Varying an antibody against a bacterial copper chaperone

The surface this antibody Fv covers on its target, a copper chaperone from Betaproteobacteria, has two main parts. One is a helix that begins with a pair of glycines, and the other is a neighboring set of strands carrying polar and acidic side chains. The light chain sits mainly at the start of the helix, while the heavy chain reaches from the helix across the strands. Every structure and binding outcome described here is a computed prediction, not a laboratory measurement.

The target sequence is: MITLSVEKVKCGGCAANVKQAVLAKDPQAQVQVDVANKQVEIDSRLDGHTLATIVSQAGYPATLQA

The starting antibody is: VH: QVQLVQSGAEVKKPGASVKVSCKGSGYTFTRYDMHWVRQAPGQRLEWIGEISPRFGSAKYNQKFKGRVTLTVDISASTAYMELSSLRSEDTAVYYCARNLTNGVYEELDIWGQGTLVTVSS VL: DVVMTQSPLSLPVTPGEPASISCRSSQSVYVPNVGYLLNWYLQKPGQSPQLLIYGASKRASGVPDRFSGSGSGTDFTLKISRVEAEDVGVYYCMQAVDEVYTFGQGTKVEIK

Predicted complex (target, then binder):
Amino acid sequence: MITLSVEKVKCGGCAANVKQAVLAKDPQAQVQVDVANKQVEIDSRLDGHTLATIVSQAGYPATLQA
Amino acid sequence: QVQLVQSGAEVKKPGASVKVSCKGSGYTFTRYDMHWVRQAPGQRLEWIGEISPRFGSAKYNQKFKGRVTLTVDISASTAYMELSSLRSEDTAVYYCARNLTNGVYEELDIWGQGTLVTVSS
Amino acid sequence: DVVMTQSPLSLPVTPGEPASISCRSSQSVYVPNVGYLLNWYLQKPGQSPQLLIYGASKRASGVPDRFSGSGSGTDFTLKISRVEAEDVGVYYCMQAVDEVYTFGQGTKVEIK
């Protein structure tokens, strides 16, 4: 279970974009975007660094939380 | 067969609380988010919120500001919606409905049978 | 909140004839690289809603091919190529682009 901080998630459309970006790399991932707390929670086979890169490359600068 | 089975009808007085249950069967409970939607008599459908059993986090329609709480019991494959400080305008049929957690369109593919909550003085 | 406006609100039909229902959103429901977060439901008399169309044009599992969805921007249409008696009920569009999901008023389809 990985949590990313993502400042730019401000709406439901942002959530769909983030979900799609992760699912494109891991179709078995589960992704929850919490707009209020600007966080993305991910259950994936990919590691946190890779996930932060994927989400950042989709246009949503992301940092891995400890 | 995939089913969402809800608890029975409730009659409540103004100011009380109600807790509606929604038991999922025939599928992996933690792969689907659970949404709650209500329909007052003669009115359109109204989204209340959603909870993710996988992550335990919930999102709410601000209209219900602080009056609604969504929870899950994973071991029982059951979601709950509690609505407090009931008013007469909360009289409605309350539905649970699921959405595949990795679905991007938020499509609610299976719905419970609905629970009538009546609030009368 | 995104306001969803359906027309007509009442649609009497003759079995075998086509039907068309319009849904208009107060703002775009398009998400780049994903598509339209616009879904359609049917609530038959005395029943829960059931999913018909998602992503504006994708049929849900088990939905007959006489149902089709189309549209772009803020204007969407659900079509039934030949209405059957079992198609009566209230049709709702729903947007999921905003933080709070909203439904249209509903279009009641009934046999005249």

Residues are numbered sequentially along each chain, not by an antibody scheme. Each mutant is built on and compared with the baseline, the best design so far.

What does heavy-chain K59L do to a position where lysine hydrogen-bonds to the backbone of target V33? Predicted affinity stays about the same, and the mutation is not kept. Leucine only grazes target V33 and D34, which suggests that the hydrogen bond contributes little here.

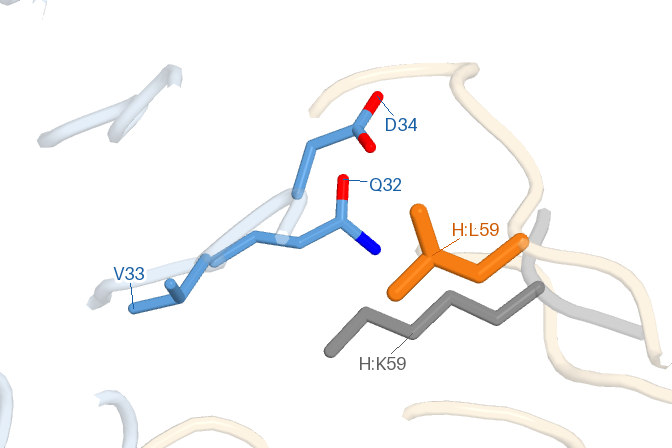
Heavy-chain K59L is shown near target Q32, V33 and D34, with the old side chain in gray, the new one in orange and target residues in blue. Throughout, dashed lines are the polar contacts of just the one model drawn; only those that persist from model to model count as bonds in the text.

How does light-chain L37V fare, given that the leucine just brushes target A16? Predicted affinity decreases. The shorter valine makes no lasting contact with the target, so leucine's extra reach toward the helix may matter.

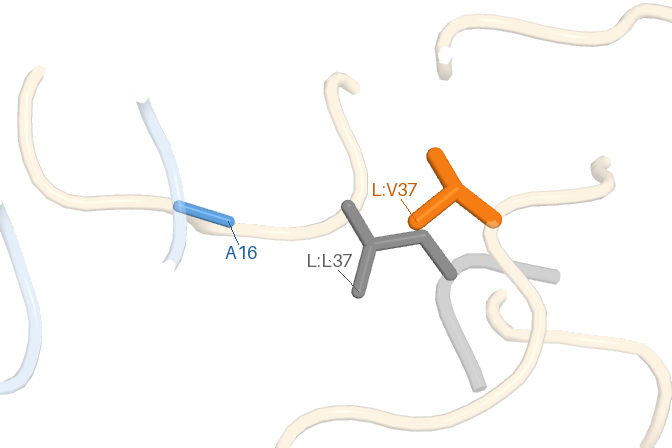
Light-chain L37V is shown beside target A16.

What happens when heavy-chain G103W is paired with light-chain V97S? Both original residues hydrogen-bond through their backbones, the glycine to target K19 and the valine to target G12 and G13. Predicted affinity decreases sharply. No reliable bound arrangement emerges, so there are no contacts to explain the loss or to assign it to either mutation.

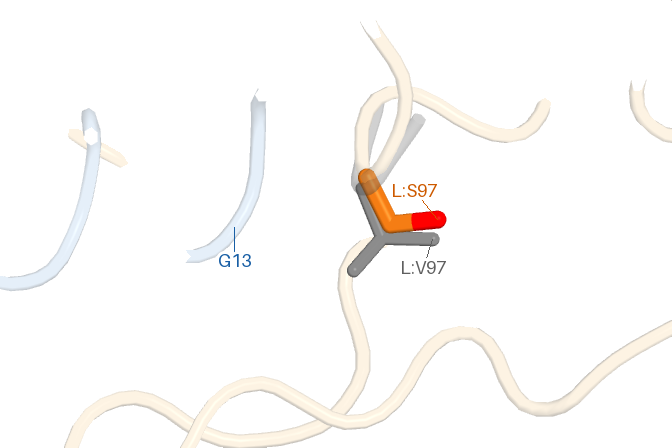
Light-chain V97S is shown beside target G13.

And if heavy-chain G103W comes instead with heavy-chain V104L, replacing a valine that rests against target K19 and Q20? Predicted affinity decreases. Tryptophan loses the glycine's hydrogen bond to target K19, leucine retains only the Q20 contact, and heavy-chain N102 lets go of the backbone of target P27. The loop may have little room for added bulk, though the two mutations are not separated.

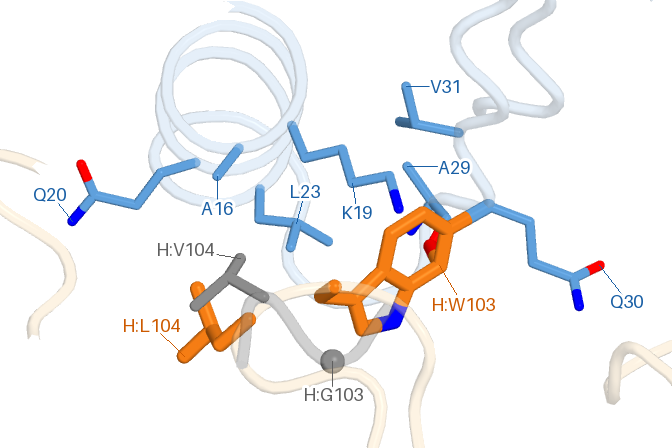
Heavy-chain G103W and V104L are shown with target residues including K19, Q20 and L23.

What comes of heavy-chain D33N, where the aspartate makes only faint contact with target Q32? Predicted affinity increases, and this mutant becomes the baseline. Asparagine hydrogen-bonds to target Q32 and heavy-chain S52 settles against the same residue, although heavy-chain T30 and S57 lose hydrogen bonds. A neutral amide can both donate and accept, which probably makes it a better partner for glutamine.

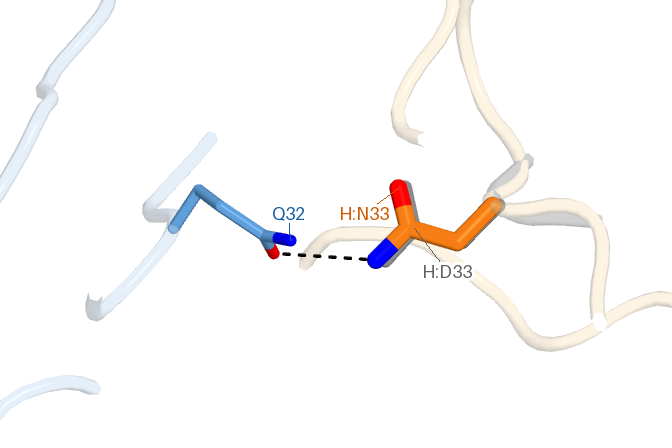
Heavy-chain D33N is shown beside target Q32.

How about light-chain V31S and E99D, where the valine lies against target G13 and the glutamate against target V35? The pair increases predicted affinity, and both mutations join the baseline. Serine keeps the G13 contact and adds hydrogen bonds to the target backbone at G13 and N17. Aspartate bonds to the backbone of target V35 and A36, but sits near the like charge of target D34. A small hydroxyl plausibly suits the exposed start of the helix, though this mutant alone cannot divide the credit.

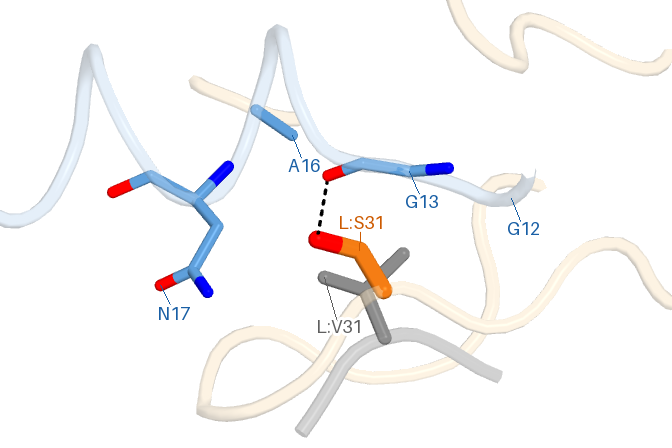
Light-chain V31S is shown with target G12, G13, A16 and N17.

What if light-chain D99E replaces that backbone-bonding aspartate while heavy-chain N99L changes a residue with no stable target contact? Predicted affinity is essentially unchanged, and the baseline stands. Leucine skims target K19, and glutamate gives up the bonds to target V35 and A36. New backbone hydrogen bonds from light-chain P32 and V97 to the helix may compensate.

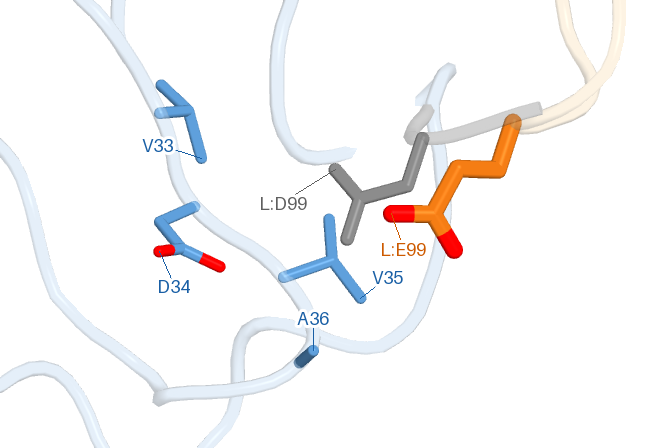
Light-chain D99E is shown with target V33, D34, V35 and A36.

What is the effect of heavy-chain R31H and S52T with light-chain D99K? The arginine bonds to the backbone of target Q28 and leans on Q30, the serine grazes target Q32, and the aspartate holds target V35 and A36. The result is a large decrease in predicted affinity. Histidine and threonine make only marginal contacts, lysine lies against target C11, and heavy-chain F55 loses several contacts on the strands. The cost may be spread across these losses.

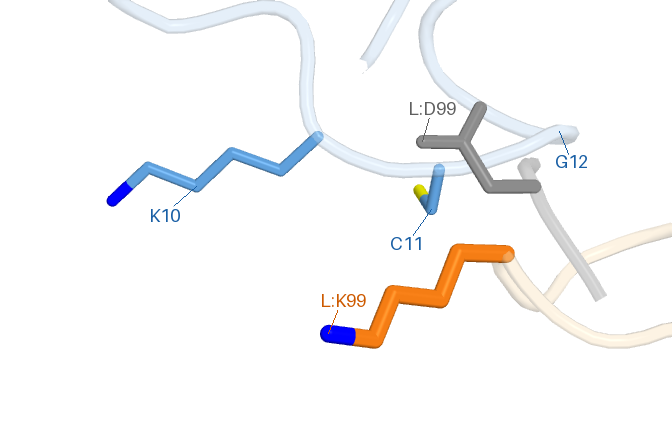
Light-chain D99K is shown with target K10, C11 and G12, with the old binder overlaid on the new pose.

How does the design respond to heavy-chain N33Y, at the asparagine that hydrogen-bonds to target Q32? Predicted affinity decreases steeply. Tyrosine bonds to the backbone of target V33 instead, while heavy-chain R31 and K59 lose their bonds to the target backbone. The ring is probably too large for a spot that fits a small amide.

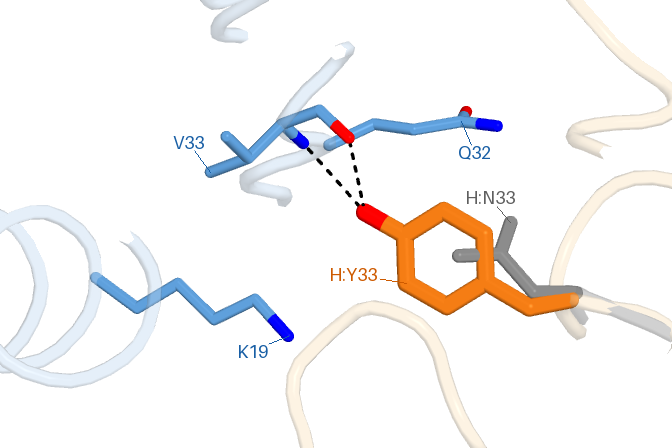
Heavy-chain N33Y is shown with target K19, Q32 and V33, with the old binder overlaid on the new pose.

What does light-chain S31M do where serine hydrogen-bonds to target G13 and N17? It decreases predicted affinity. Methionine still contacts target G13 but forms neither bond, and heavy-chain G103 loses its bond to target K19. Nonpolar contact seems a poor substitute for the hydroxyl.

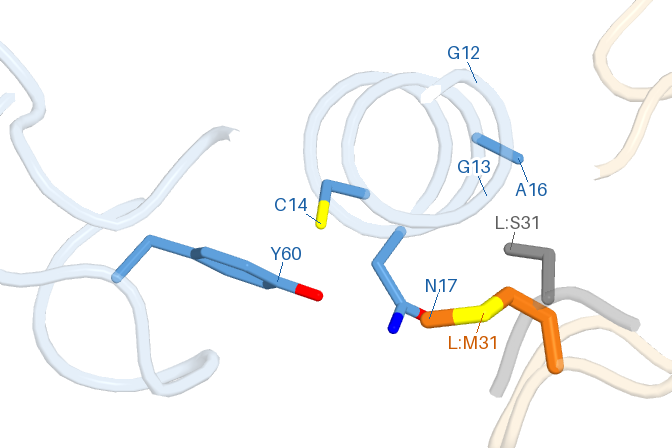
Light-chain S31M is shown with target residues including G12, G13, A16 and N17.

What about light-chain D99E alone, changing only the aspartate bonded to target V35 and A36? Predicted affinity holds roughly steady, so the baseline keeps aspartate. Glutamate rests on target V35 without those bonds, and light-chain V97 regains a backbone bond to target G12. Since either acid serves, the earlier gain from light-chain V31S and E99D most likely comes from the serine.

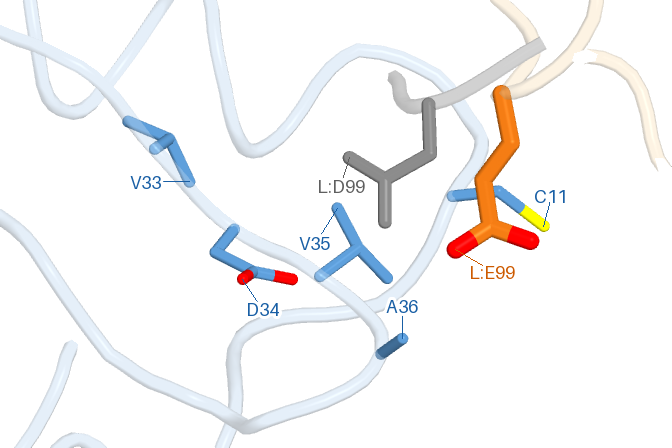
Light-chain D99E is shown with target C11, V33, D34, V35 and A36.

Where do heavy-chain F55H and V104T lead when joined by light-chain D99H? The phenylalanine spreads over target M1, Q30, Q32 and E41 through D43, the valine meets target K19 and Q20, and the aspartate bonds to target V35 and A36. Predicted affinity decreases greatly. The antibody shifts, leaving heavy-chain H55 with only target E41, the threonine in loose contact with the helix, and light-chain H99 against target C11. Losing two hydrophobic contact patches is a plausible cause, but no mutation is isolated.

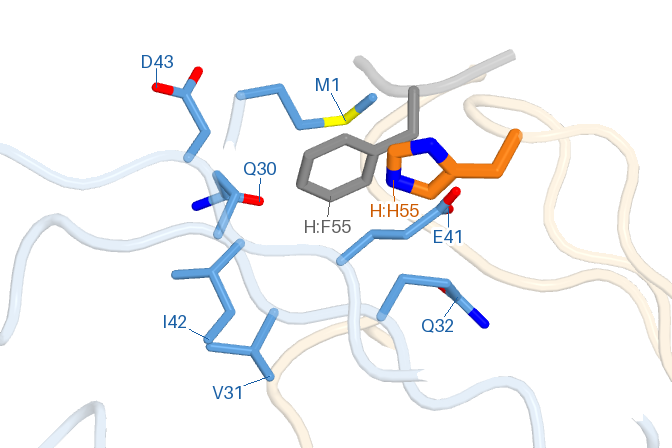
Heavy-chain F55H is shown with target residues including M1, Q30, Q32, E41 and D43.

How do light-chain P32S, V97M and Y101R behave together? The proline brushes target G12, G13 and N17, the valine sits on target G12, and the tyrosine has no consistent target contact. Together they decrease predicted affinity. Serine bonds to target N17, methionine makes backbone bonds to target G12 and G13, and arginine finds no steady partner. Heavy-chain E106 loses its salt bridge to target K19, which may help outweigh the new bonds.

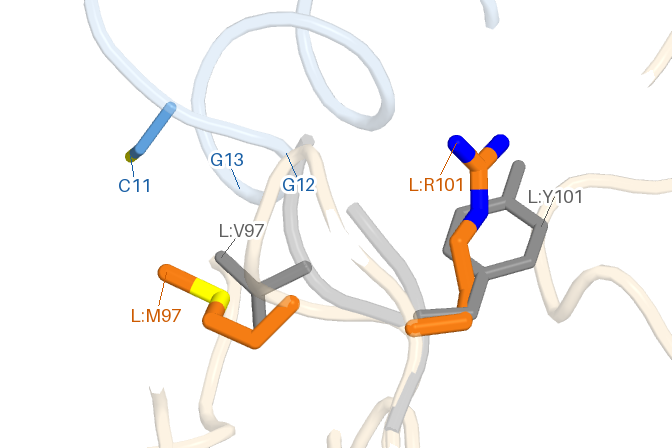
Light-chain V97M and Y101R are shown with target C11, G12 and G13.

What follows from light-chain V97T, at the valine lying against target G12? There is little change in predicted affinity, and valine stays. Threonine only lightly touches target G13, but its similar size and branching probably preserve the loop's shape.

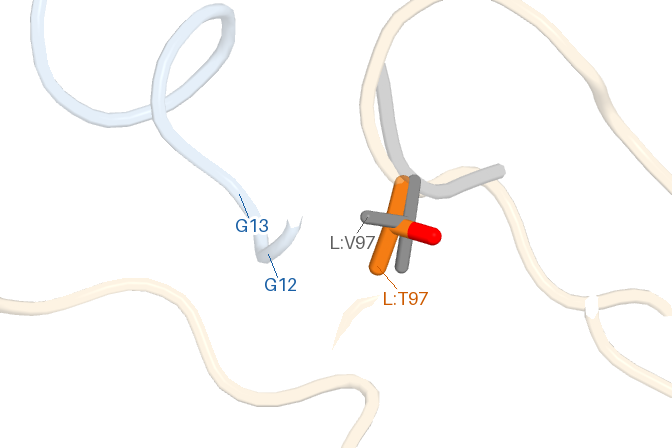
Light-chain V97T is shown beside target G12 and G13.

What happens with heavy-chain T30H plus light-chain L37Y and D98R? The threonine grazes target Q30, the leucine contacts target A16, and the aspartate hydrogen-bonds to the backbone of target G13, C14 and A15. Predicted affinity decreases by a wide margin. Histidine remains at the edge of target Q30, tyrosine meets target G13, and arginine merely brushes target C11. The start of a helix exposes backbone NH groups that favor a negative charge, so the charge reversal is a likely but unproven contributor.

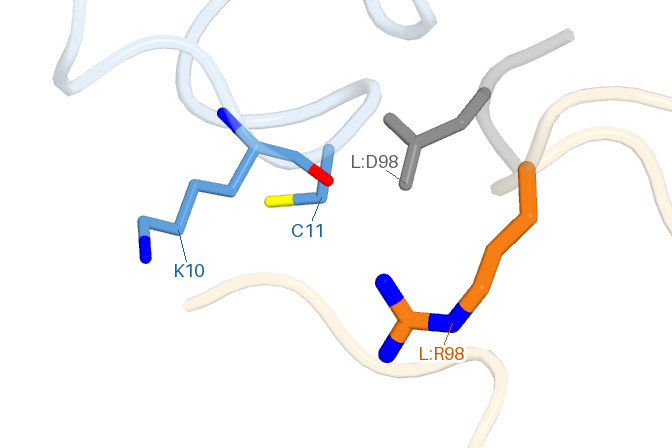
Light-chain D98R is shown with target K10 and C11, with the old binder overlaid on the new pose.

How does light-chain S31L compare with the serine bonded to target G13 and N17? With leucine, predicted affinity decreases. It touches target G13 without hydrogen bonding, and light-chain N33 loses its bond to target N17. Valine, methionine and leucine now all suggest that this position prefers something small and polar.

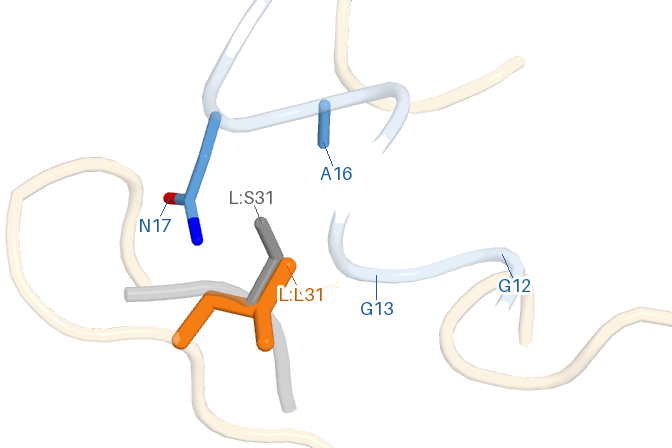
Light-chain S31L is shown with target G12, G13, A16 and N17.

What do heavy-chain N99L and L100N do alongside light-chain D99E? Neither original heavy-chain residue has a stable target contact, while the aspartate bonds to target V35 and A36. Predicted affinity increases, and all three mutations enter the baseline. The new heavy-chain residues only skim target K19, but the antibody repositions. The glutamate lies against target K10 and C11, the heavy-chain T30 backbone bonds to target Q32, and heavy-chain R31 gains a hydrogen bond to target Q30 and a salt bridge to D43. The other two mutations are neutral as a pair, so heavy-chain L100N appears to make the difference in this setting, perhaps by reshaping its loop.

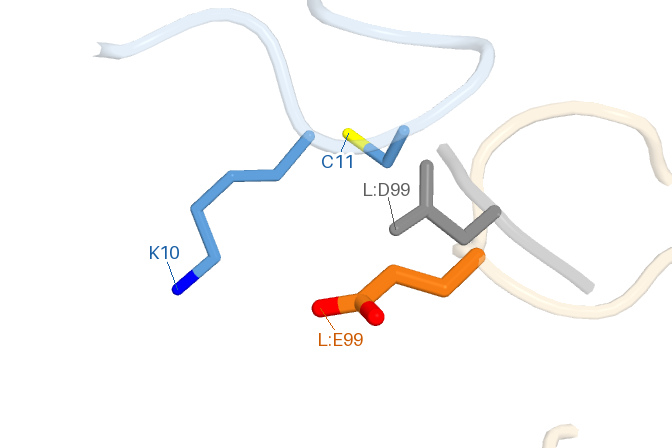
Light-chain D99E is shown with target K10 and C11, with the old binder overlaid on the new pose.

What results from heavy-chain T30N with light-chain N33H and A96N? The threonine's backbone bonds to target Q32, the asparagine grazes target N17 and Q20, and the alanine brushes target G12 and G13. A large decrease in predicted affinity follows. None of the new residues makes firm contact, and the antibody shifts, costing heavy-chain R31 its hydrogen bond to target Q30 and its salt bridge to D43. That rearrangement may explain the loss, though which mutation drives it is unclear.

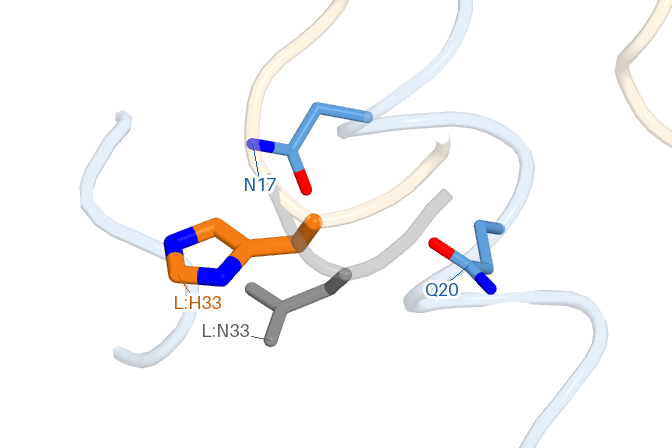
Light-chain N33H is shown beside target N17 and Q20.

The best design overall carries heavy-chain D33N, N99L and L100N and light-chain V31S, with light-chain position 99 back at its original glutamate. Its predicted affinity is far higher than that of the starting antibody, and its interface is modelled with confidence.

Its sequence is: VH: QVQLVQSGAEVKKPGASVKVSCKGSGYTFTRYNMHWVRQAPGQRLEWIGEISPRFGSAKYNQKFKGRVTLTVDISASTAYMELSSLRSEDTAVYYCARLNTNGVYEELDIWGQGTLVTVSS VL: DVVMTQSPLSLPVTPGEPASISCRSSQSVYSPNVGYLLNWYLQKPGQSPQLLIYGASKRASGVPDRFSGSGSGTDFTLKISRVEAEDVGVYYCMQAVDEVYTFGQGTKVEIK

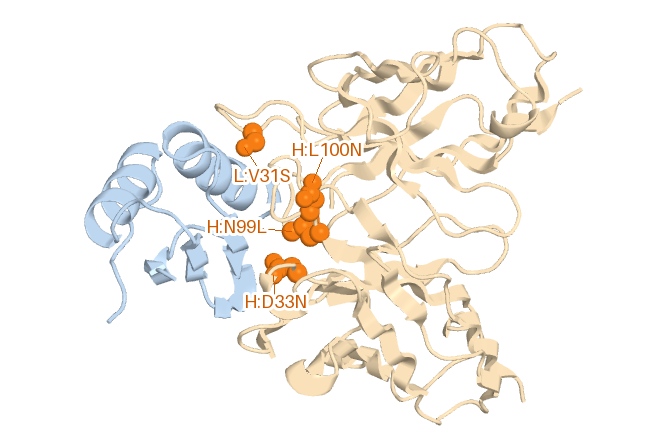
The whole final complex is shown with the target in pale blue, the binder in pale orange and side chains that differ from the start as orange spheres.

At the start of the target's helix, the predictions favor close hydrogen bonding to the backbone around G12 and G13. That means serine at light-chain 31, supported by backbone bonds from light-chain V97 and D98. Farther along, they favor leucine over valine at light-chain 37 for reaching target A16. The best design also keeps compact heavy-chain G103 and V104 against the helix, with heavy-chain E106 balancing the charge of target K19.

On the strands, the predictions favor a small neutral amide at heavy-chain 33 for target Q32. In the best design, heavy-chain R31 and R54 pair with target D43 and E41, and aromatic heavy-chain F55 also covers E41. Asparagine at heavy-chain 100 seems to help indirectly, and either acid suits light-chain 99.

The clearest things to avoid are tyrosine at heavy-chain 33 and hydrophobic side chains at light-chain 31. Tryptophan at heavy-chain 103, histidine at heavy-chain 31 or 55, and positive charge at light-chain 98 or 99 also look unfavorable in the predictions, although that evidence comes only from combined mutations.